Redesigning a nanobody against a tetratricopeptide repeat protein

The target was the tetratrico peptide repeat group 5 domain-containing protein from Microbacteriaceae.

Target sequence: MNDRIDVERRLTDFWDALGDDDDLAESDARLLAIVDGLPVARILFERASLRDALGFEADAVLLYEAALAAGLPSPDGERAVIQLASSLRNLGRAEEAFALLEPFVEDDEVGAQASAFAALCLIDLGRNAEAARLALSALAPRLPEYGRAVASYVDDLELD

Starting nanobody, numbered sequentially along the chain: QVQLQESGGGLVQPGGSLRLSCAASGTTRRPYAMGWYRQAPGKERELVASILVLNRAIYAESVEGRFTISRDNVKNTLYLQMNSLKPEDTAMYYCRDGTTDSWGQGTQVTVSS

This is the structural model for those sequences.
């Protein structure tokens, strides 16, 4: 009856306990035992995140794509896009990652996160002025003071 | 609201070819996946081919090597090129937008000797 609440609690504990050096096969088996009853898209998303966390980004990319295709409800869909882009960046595929993130930089839910990773992608691509402009534009509305001034100065930046 | 319109179905002989089109309207956001599904009478709908968010194509085993899925992002149109058609490919073919779980009305493909 409350199996979903119990699953979410066990997932939180799983992620809190995961160490950088943990074995993938062992961790994957533990994860599957927790999520076995969830929708396929959610299972794929959690398994992708595990590979991402343990440094198996090529496998993570394939699983994120499959999770998105299977239908992740908001906000997990948007989170999966951002995590997918992060994995792509780690694989040296920053141009693909940037293209994936760019439509999300003004999203109400994930815009700040998307902007941060998009800026990191731009740095990898040698487009540093654009990266700074993007990051400062995302930061400005979150400043307790000086947000309007920063936004104005960012509008004046050259894209070199 | 995403609206999907399929076209290109018809009657064809075994070994023939058809090209299906699915025009999408009502959104500018890149879909997480777009795909073609088919349903023969008395059977469950099955995946035929899908283009995933990074443009990687996946295919059902039964059509791999014979069918090619592609997308024109300027026209916002999904295509399915169907070669070496067999009678078992006879079905109603549906376009799906995986982000919104939207479906088209379908286009009939009939492969008959």
């Amino acid at each position: 009856m409350n199996d979903r609440i119990d699953v979410e609690r066990r997932l939180t504990d799983f992620w809190d306990a995961l160490g950088d050096d943990d074995d993938l096969a062992e961790s994957d088996a533990r994860l599957l035992a927790i999520v076995d009853g969830l929708p396929v898209a959610r299972i794929l998303f959690e398994r992708a995140s595990l590979r991402d966390a343990l440094g198996f980004e090529a496998d993570a990319v394939l699983l994120y794509e499959a999770a998105l295709a299977a239908g992740l409800p908001s906000p997990d869909g948007e989170r999966a896009v951002i995590q997918l882009a992060s994995s792509l960046r780690n694989l040296g595929r920053a141009e693909e990652a940037f293209a994936l993130l760019e439509p999300f930089v003004e999203d109400d839910e994930v815009g700040a996160q998307a902007s941060a990773f998009a800026a990191l992608c731009l740095i990898d691509l040698g487009r540093n002025a654009e990266a700074a402009r993007l990051a400062l534009s995302a930061l400005a509305p979150r400043l307790p003071e000086y947000g309007r001034a920063v936004a104005s100065y960012v509008d004046d930046l050259e894209l070199d | 609201q995403v609206q999907l319109q399929e076209s290109g179905g018809g009657l064809v002989q075994p070994g023939g070819s058809l090209r299906l089109s699915c025009a999408a309207s009502g959104t500018t956001r890149r879909p997480y996946a777009m795909g073609w599904y088919r349903q023969a009478p008395g059977k469950e709908r099955e995946l035929v081919a899908s283009i995933l968010v990074l443009n990687r194509a996946i295919y059902a085993e039964s059509v791999e090597g014979r069918f090619t899925i592609s997308r024109d992002n300027v026209k916002n149109t999904l295509y399915l090129q169907m070669n070496s058609l067999k009678p078992e490919d006879t079905a109603m073919y549906y376009c799906r937008d995986g982000t919104t779980d939207s479906w088209g009305q379908g286009t009939q493909v009939t492969v008959s000797s």

Every structure and binding effect described here was computed rather than measured.

The first mutant combined Y32V and R96L, with the starting nanobody as the template. Tyr32, in CDR1, lay against the target's Leu68, Gly77, Val81 and Phe104, while Arg96, in CDR3, only grazed target Ala69. Predicted binding was greatly reduced. No reliable pose emerged, perhaps because valine could not cover the ring's hydrophobic patch, although neither change was tested alone.

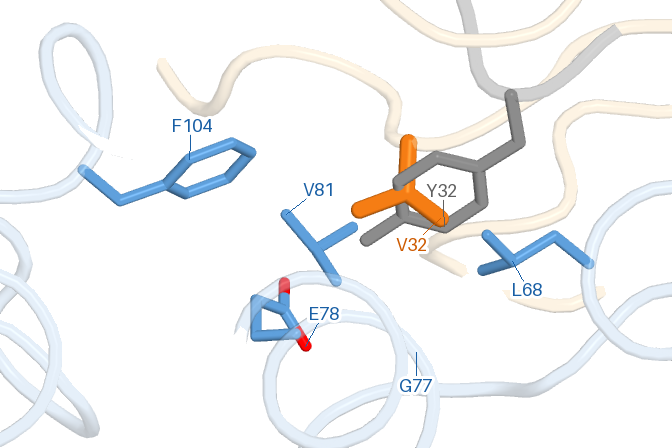
Y32V, with the old side chain gray, the new one orange, and target Leu68, Gly77, Glu78, Val81 and Phe104 blue. Only one of the repeated predictions is pictured each time, with dashes for its possible hydrogen bonds; a bond that most other predictions lack is treated as absent in the text.

Next came N55D and R56T in CDR2. Asn55 had no consistent partner, and Arg56 formed a salt bridge with target Glu65. This mutant ranked higher and became the template. Thr56 hydrogen-bonded to Glu65 and Asp55 brushed it, while binder Leu52 gained contact with target Ala69, and binder Val53 with Glu65. The shorter threonine may have let the loop settle closer, but either change could have contributed.

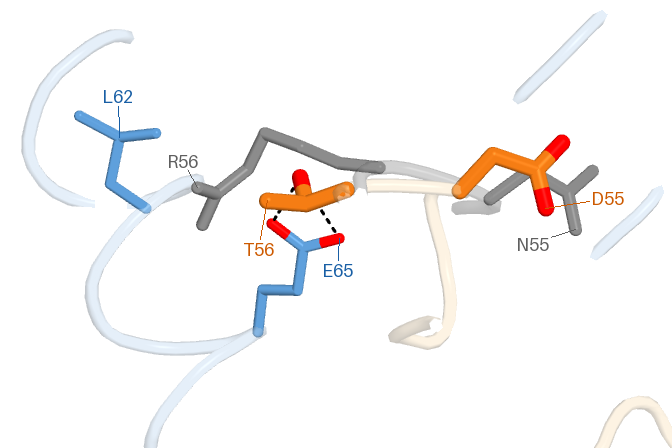
R56T and N55D beside target Leu62 and Glu65.

R29N and Y32N altered CDR1. Arg29 rested on the target's Pro103 and Phe104 and paired with its Asp107, while Tyr32 covered its Leu68, Gly77 and Val81. The mutant ranked far lower and could not be placed with confidence. Asparagine presumably replaced neither the long, charged side chain nor the ring.

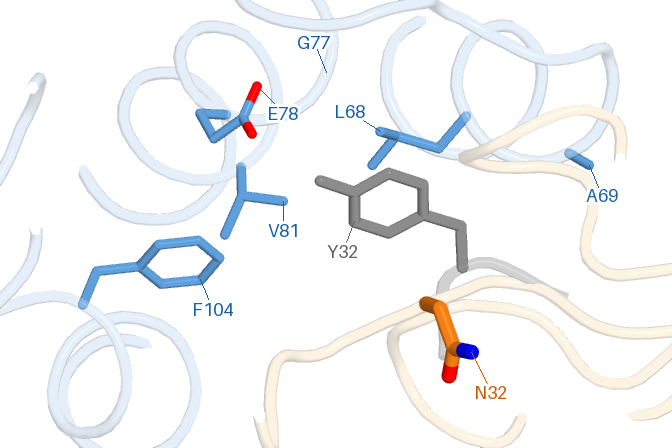
Y32N among target Leu68, Gly77, Val81 and Phe104.

R29T changed only that arginine, the partner of target Pro103, Phe104 and Asp107. Predicted binding fell sharply, leaving no dependable pose. Threonine probably lacked the reach and charge to engage this target loop.

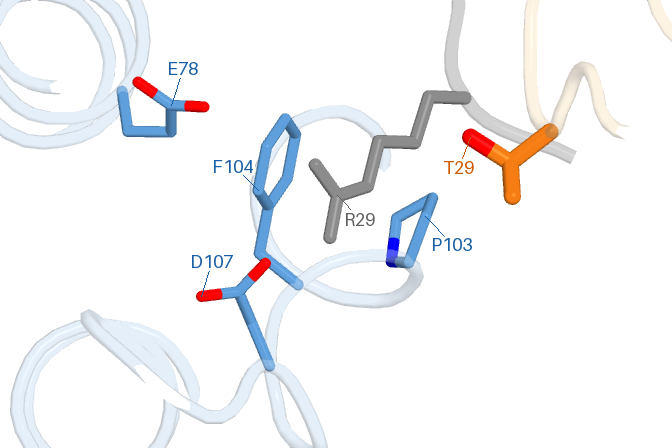
R29T laid onto the template's pose, near target Pro103, Phe104 and Asp107.

V53I and I58F came together in CDR2, where Val53 touched target Glu65 and Ile58 made no lasting contact. Predicted binding was greatly improved, and both changes entered the template. Ile53 kept Glu65 and also reached target Leu68 and Leu100, whereas Phe58 found no regular partner. The contacts suggested that isoleucine's extra carbon filled a hydrophobic gap, though its effect was never isolated.

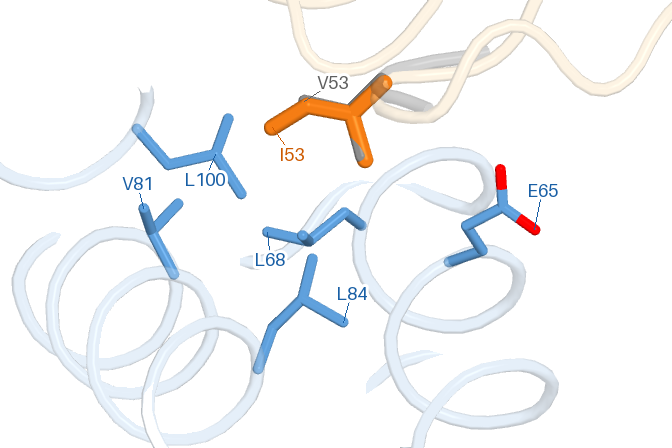
V53I among target Glu65, Leu68 and Leu100.

Y32H replaced the binder's ring over target Leu68, Gly77 and Val81. It ranked far below the template, without a convincing pose. Histidine, though aromatic, was probably too small and polar for this patch.

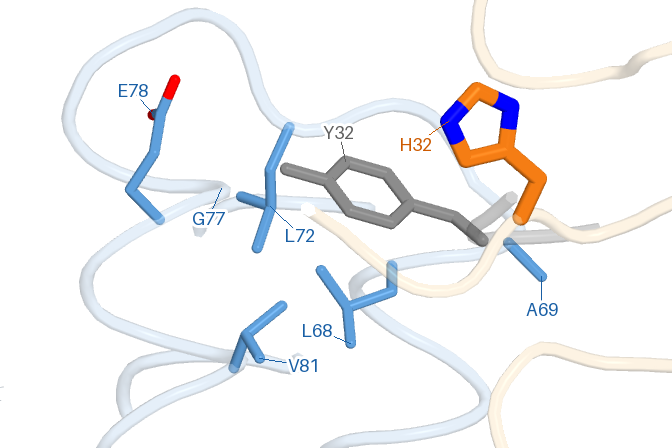
Y32H laid onto the template's pose, near target Leu68, Gly77 and Val81.

L52W and L54M exchanged two CDR2 leucines. Leu52 touched target Glu65 and Ala69. Leu54 nestled against target Glu65, Leu84 and Leu88, with a backbone hydrogen bond to Glu65. The result was a large reduction in predicted binding. In a shifted pose, Trp52 added target Leu68 and Leu84, Met54 moved to target Ala99 and Leu100, and CDR1 contacts were rearranged. The bulky tryptophan may have displaced its neighbor, but methionine could also have been responsible.

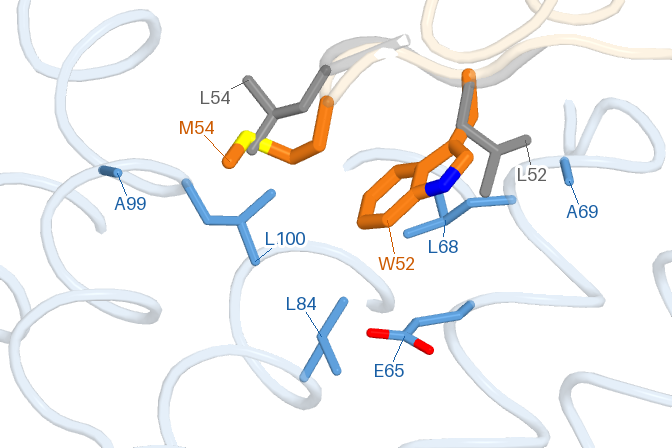
L52W and L54M near target Glu65, Leu84, Ala99 and Leu100, with the template laid onto the new pose.

Y32S put serine where the binder's tyrosine met target Leu68, Gly77 and Val81. This mutant ranked far lower, and its placement was uncertain. Keeping a hydroxyl apparently could not make up for losing the ring.

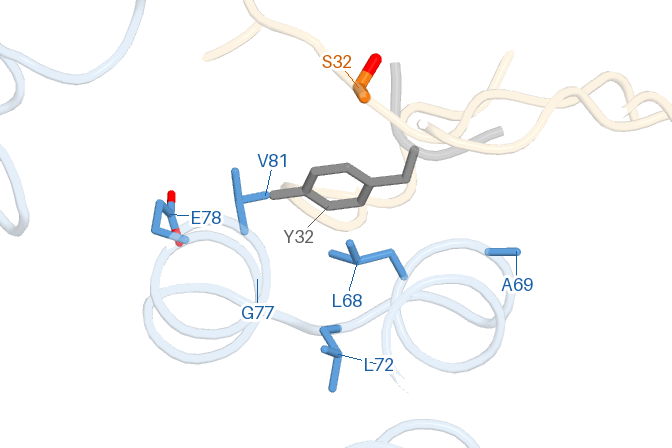
Y32S beside target Leu68, Gly77 and Val81.

Y32M and L54N changed that same tyrosine and the leucine lying on target Glu65, Leu84 and Leu88. Predicted binding was reduced. The pose shifted, with Met32 against target Gly77, Glu78, Val81 and Phe104, and Asn54 against target Leu100. Methionine's long, nonpolar side chain may have partly stood in for the ring, while asparagine seemed ill suited to the target's Leu84 and Leu88.

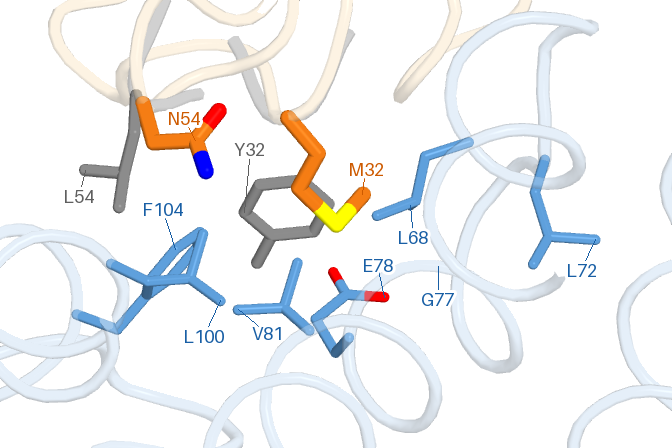
Y32M and L54N near target Gly77, Val81, Leu100 and Phe104, with the template laid onto the new pose.

D55L replaced a CDR2 aspartate that only skimmed target Glu65. The mutant ranked lower. Leucine made the same faint contact, so the contacts did not explain the loss.

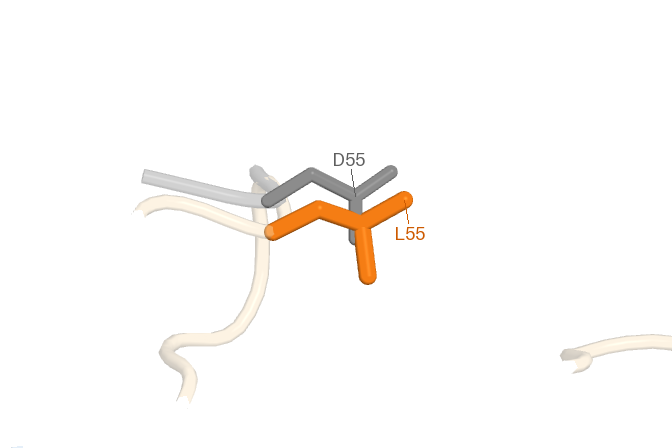
D55L, with no target residue close enough to draw.

R29A was paired with L52Q. In this template, Arg29 formed salt bridges with target Glu78 and Asp107 and leaned on target Phe104, while Leu52 met target Glu65 and Ala69. The pair reduced predicted binding. Ala29 still touched Phe104 and Gln52 kept the leucine's partners, making the lost salt bridges a plausible cause. Why this cost less than R29T had on an earlier template was unclear.

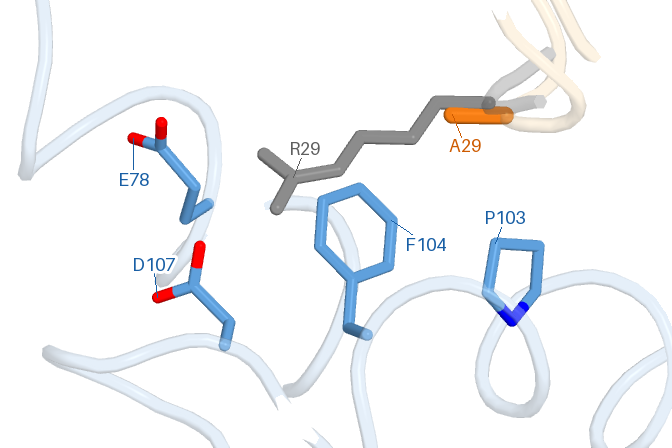
R29A near target Glu78, Phe104 and Asp107.

L54N was then made alone, replacing the leucine against target Glu65, Leu84 and Leu88. It ranked far lower. The nanobody adopted a different pose, with Asn54 on target Leu100, suggesting that leucine had anchored CDR2. The milder loss alongside Y32M hinted that the two changes did not act independently.

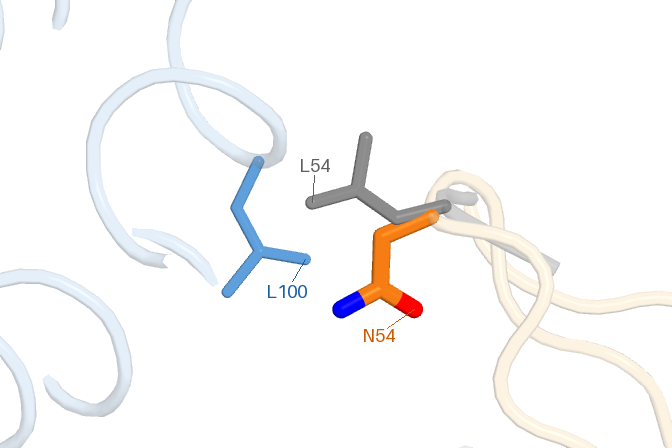
L54N near target Leu100, with the template laid onto the new pose.

D55Y returned to the aspartate at the fringe of target Glu65. Predicted binding dropped steeply, and no trustworthy pose was found. So marginal a contact offered little explanation, though a small polar residue may have suited the loop's shape better than leucine or tyrosine.

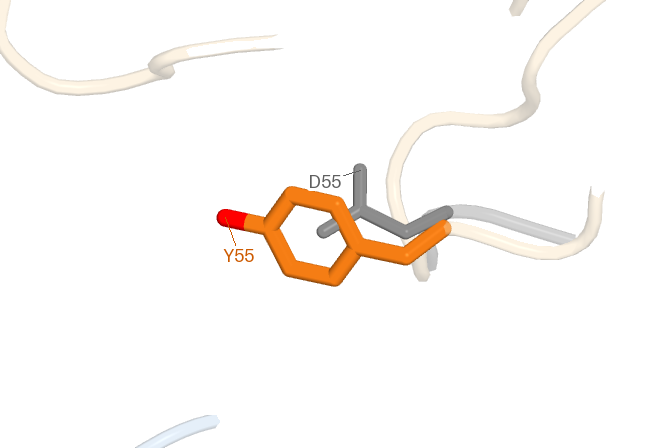
D55Y laid onto the template's pose, with no target residue close enough to draw.

R30M changed a CDR1 arginine that rested on target Leu100. The mutant ranked far beneath the template. Met30 scarcely reached target Pro103, and binder Ile53 lost contact with target Glu65. Although it had no salt bridge, Arg30 may have helped seat both loops.

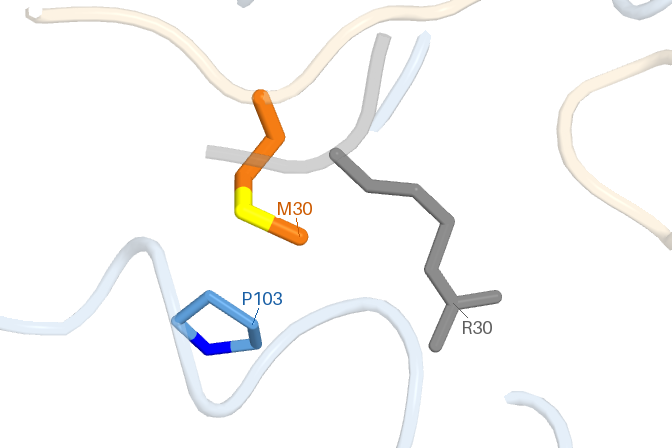
R30M near target Pro103, with the template laid onto the new pose.

T56R and A57T followed in CDR2. Thr56 hydrogen-bonded to target Glu65, and Ala57 had no stable contact. Predicted binding was much reduced. Arg56 regained the original salt bridge, but the pose shifted. New hydrogen bonds reached the target's backbone, while binder Arg29, Arg30 and Ala33 lost target Phe104, Leu100 and Ala69, respectively. Accommodating arginine may have pulled CDR1 out of place, though Thr57 could have played a part.

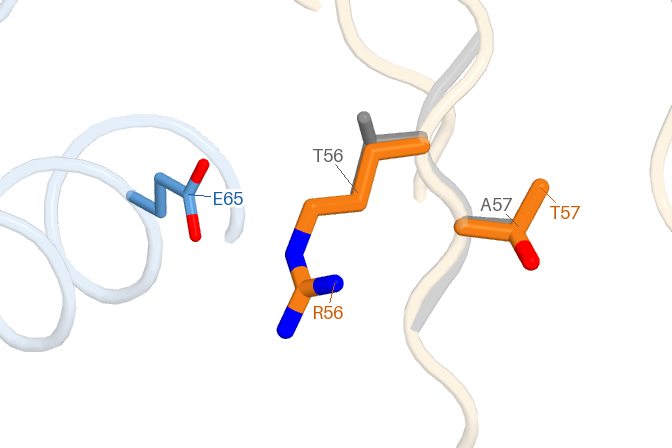
T56R and A57T near target Glu65, with the template laid onto the new pose.

R29N and L54I replaced the arginine spanning target Glu78, Phe104 and Asp107 and the leucine on target Glu65, Leu84 and Leu88. This mutant ranked far lower, with no well-defined pose. The lost charge, isoleucine's branching near the backbone, or both could have been the cause.

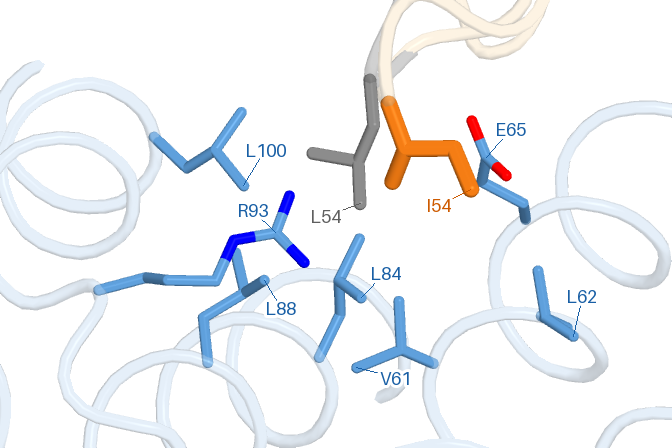
L54I laid onto the template's pose, near target Glu65, Leu84 and Leu88.

A33I enlarged a CDR1 alanine that touched target Ala69. Predicted binding was improved, and the change was kept. Ile33 had the same partner, so the larger nonpolar side chain probably covered it more fully.

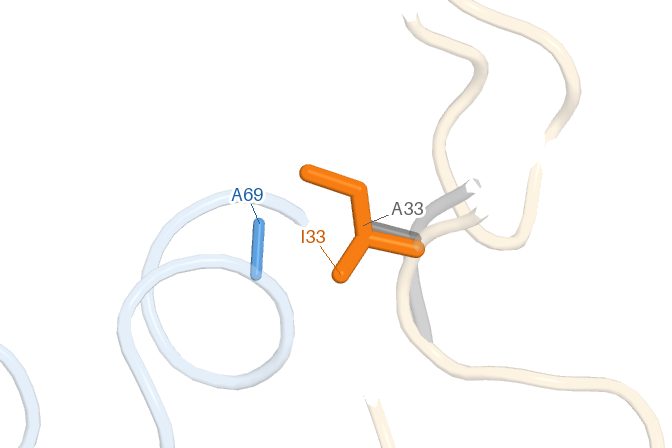
A33I beside target Ala69.

That mutant was the best design overall. Carrying A33I, V53I, N55D, R56T and I58F, it ranked far higher than the starting nanobody and had a confidently predicted interface.

Final sequence: QVQLQESGGGLVQPGGSLRLSCAASGTTRRPYIMGWYRQAPGKERELVASILILDTAFYAESVEGRFTISRDNVKNTLYLQMNSLKPEDTAMYYCRDGTTDSWGQGTQVTVSS

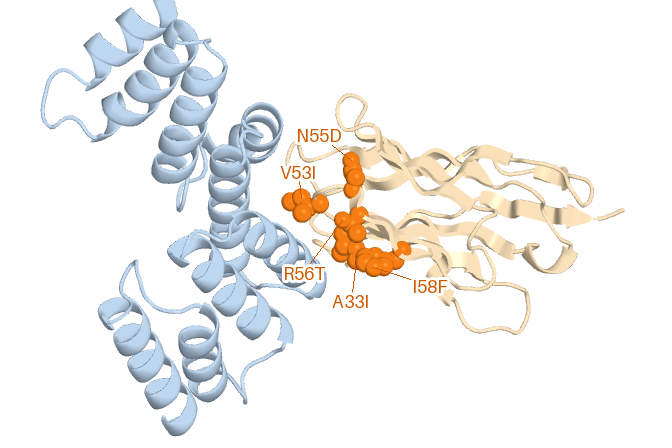
The final complex, with the target pale blue, the binder pale orange and side chains that differ from the start as orange spheres.

Against this target, the predictions favored an interface carried by CDR1 and CDR2. In CDR1, they preferred a long, positive Arg29 reaching target Phe104 and Asp107, Arg30 against target Leu100, the Tyr32 ring over target Leu68, Gly77 and Val81, and a nonpolar Ile33 on target Ala69. In CDR2, they favored aliphatic side chains around target Glu65: Leu52 toward the target's Ala69, Ile53 toward its Leu68 and Leu100, and Leu54 toward its Leu84 and Leu88. Small polar residues suited binder positions 55 and 56, with Thr56 hydrogen-bonding to Glu65.

The predictions argued against replacing the binder's Arg29 or Arg30, putting smaller polar residues at 32, making 54 polar, or placing large hydrophobic ones at 55. Extra bulk at 52 or 56 also looked unfavorable, though that evidence came only from paired changes.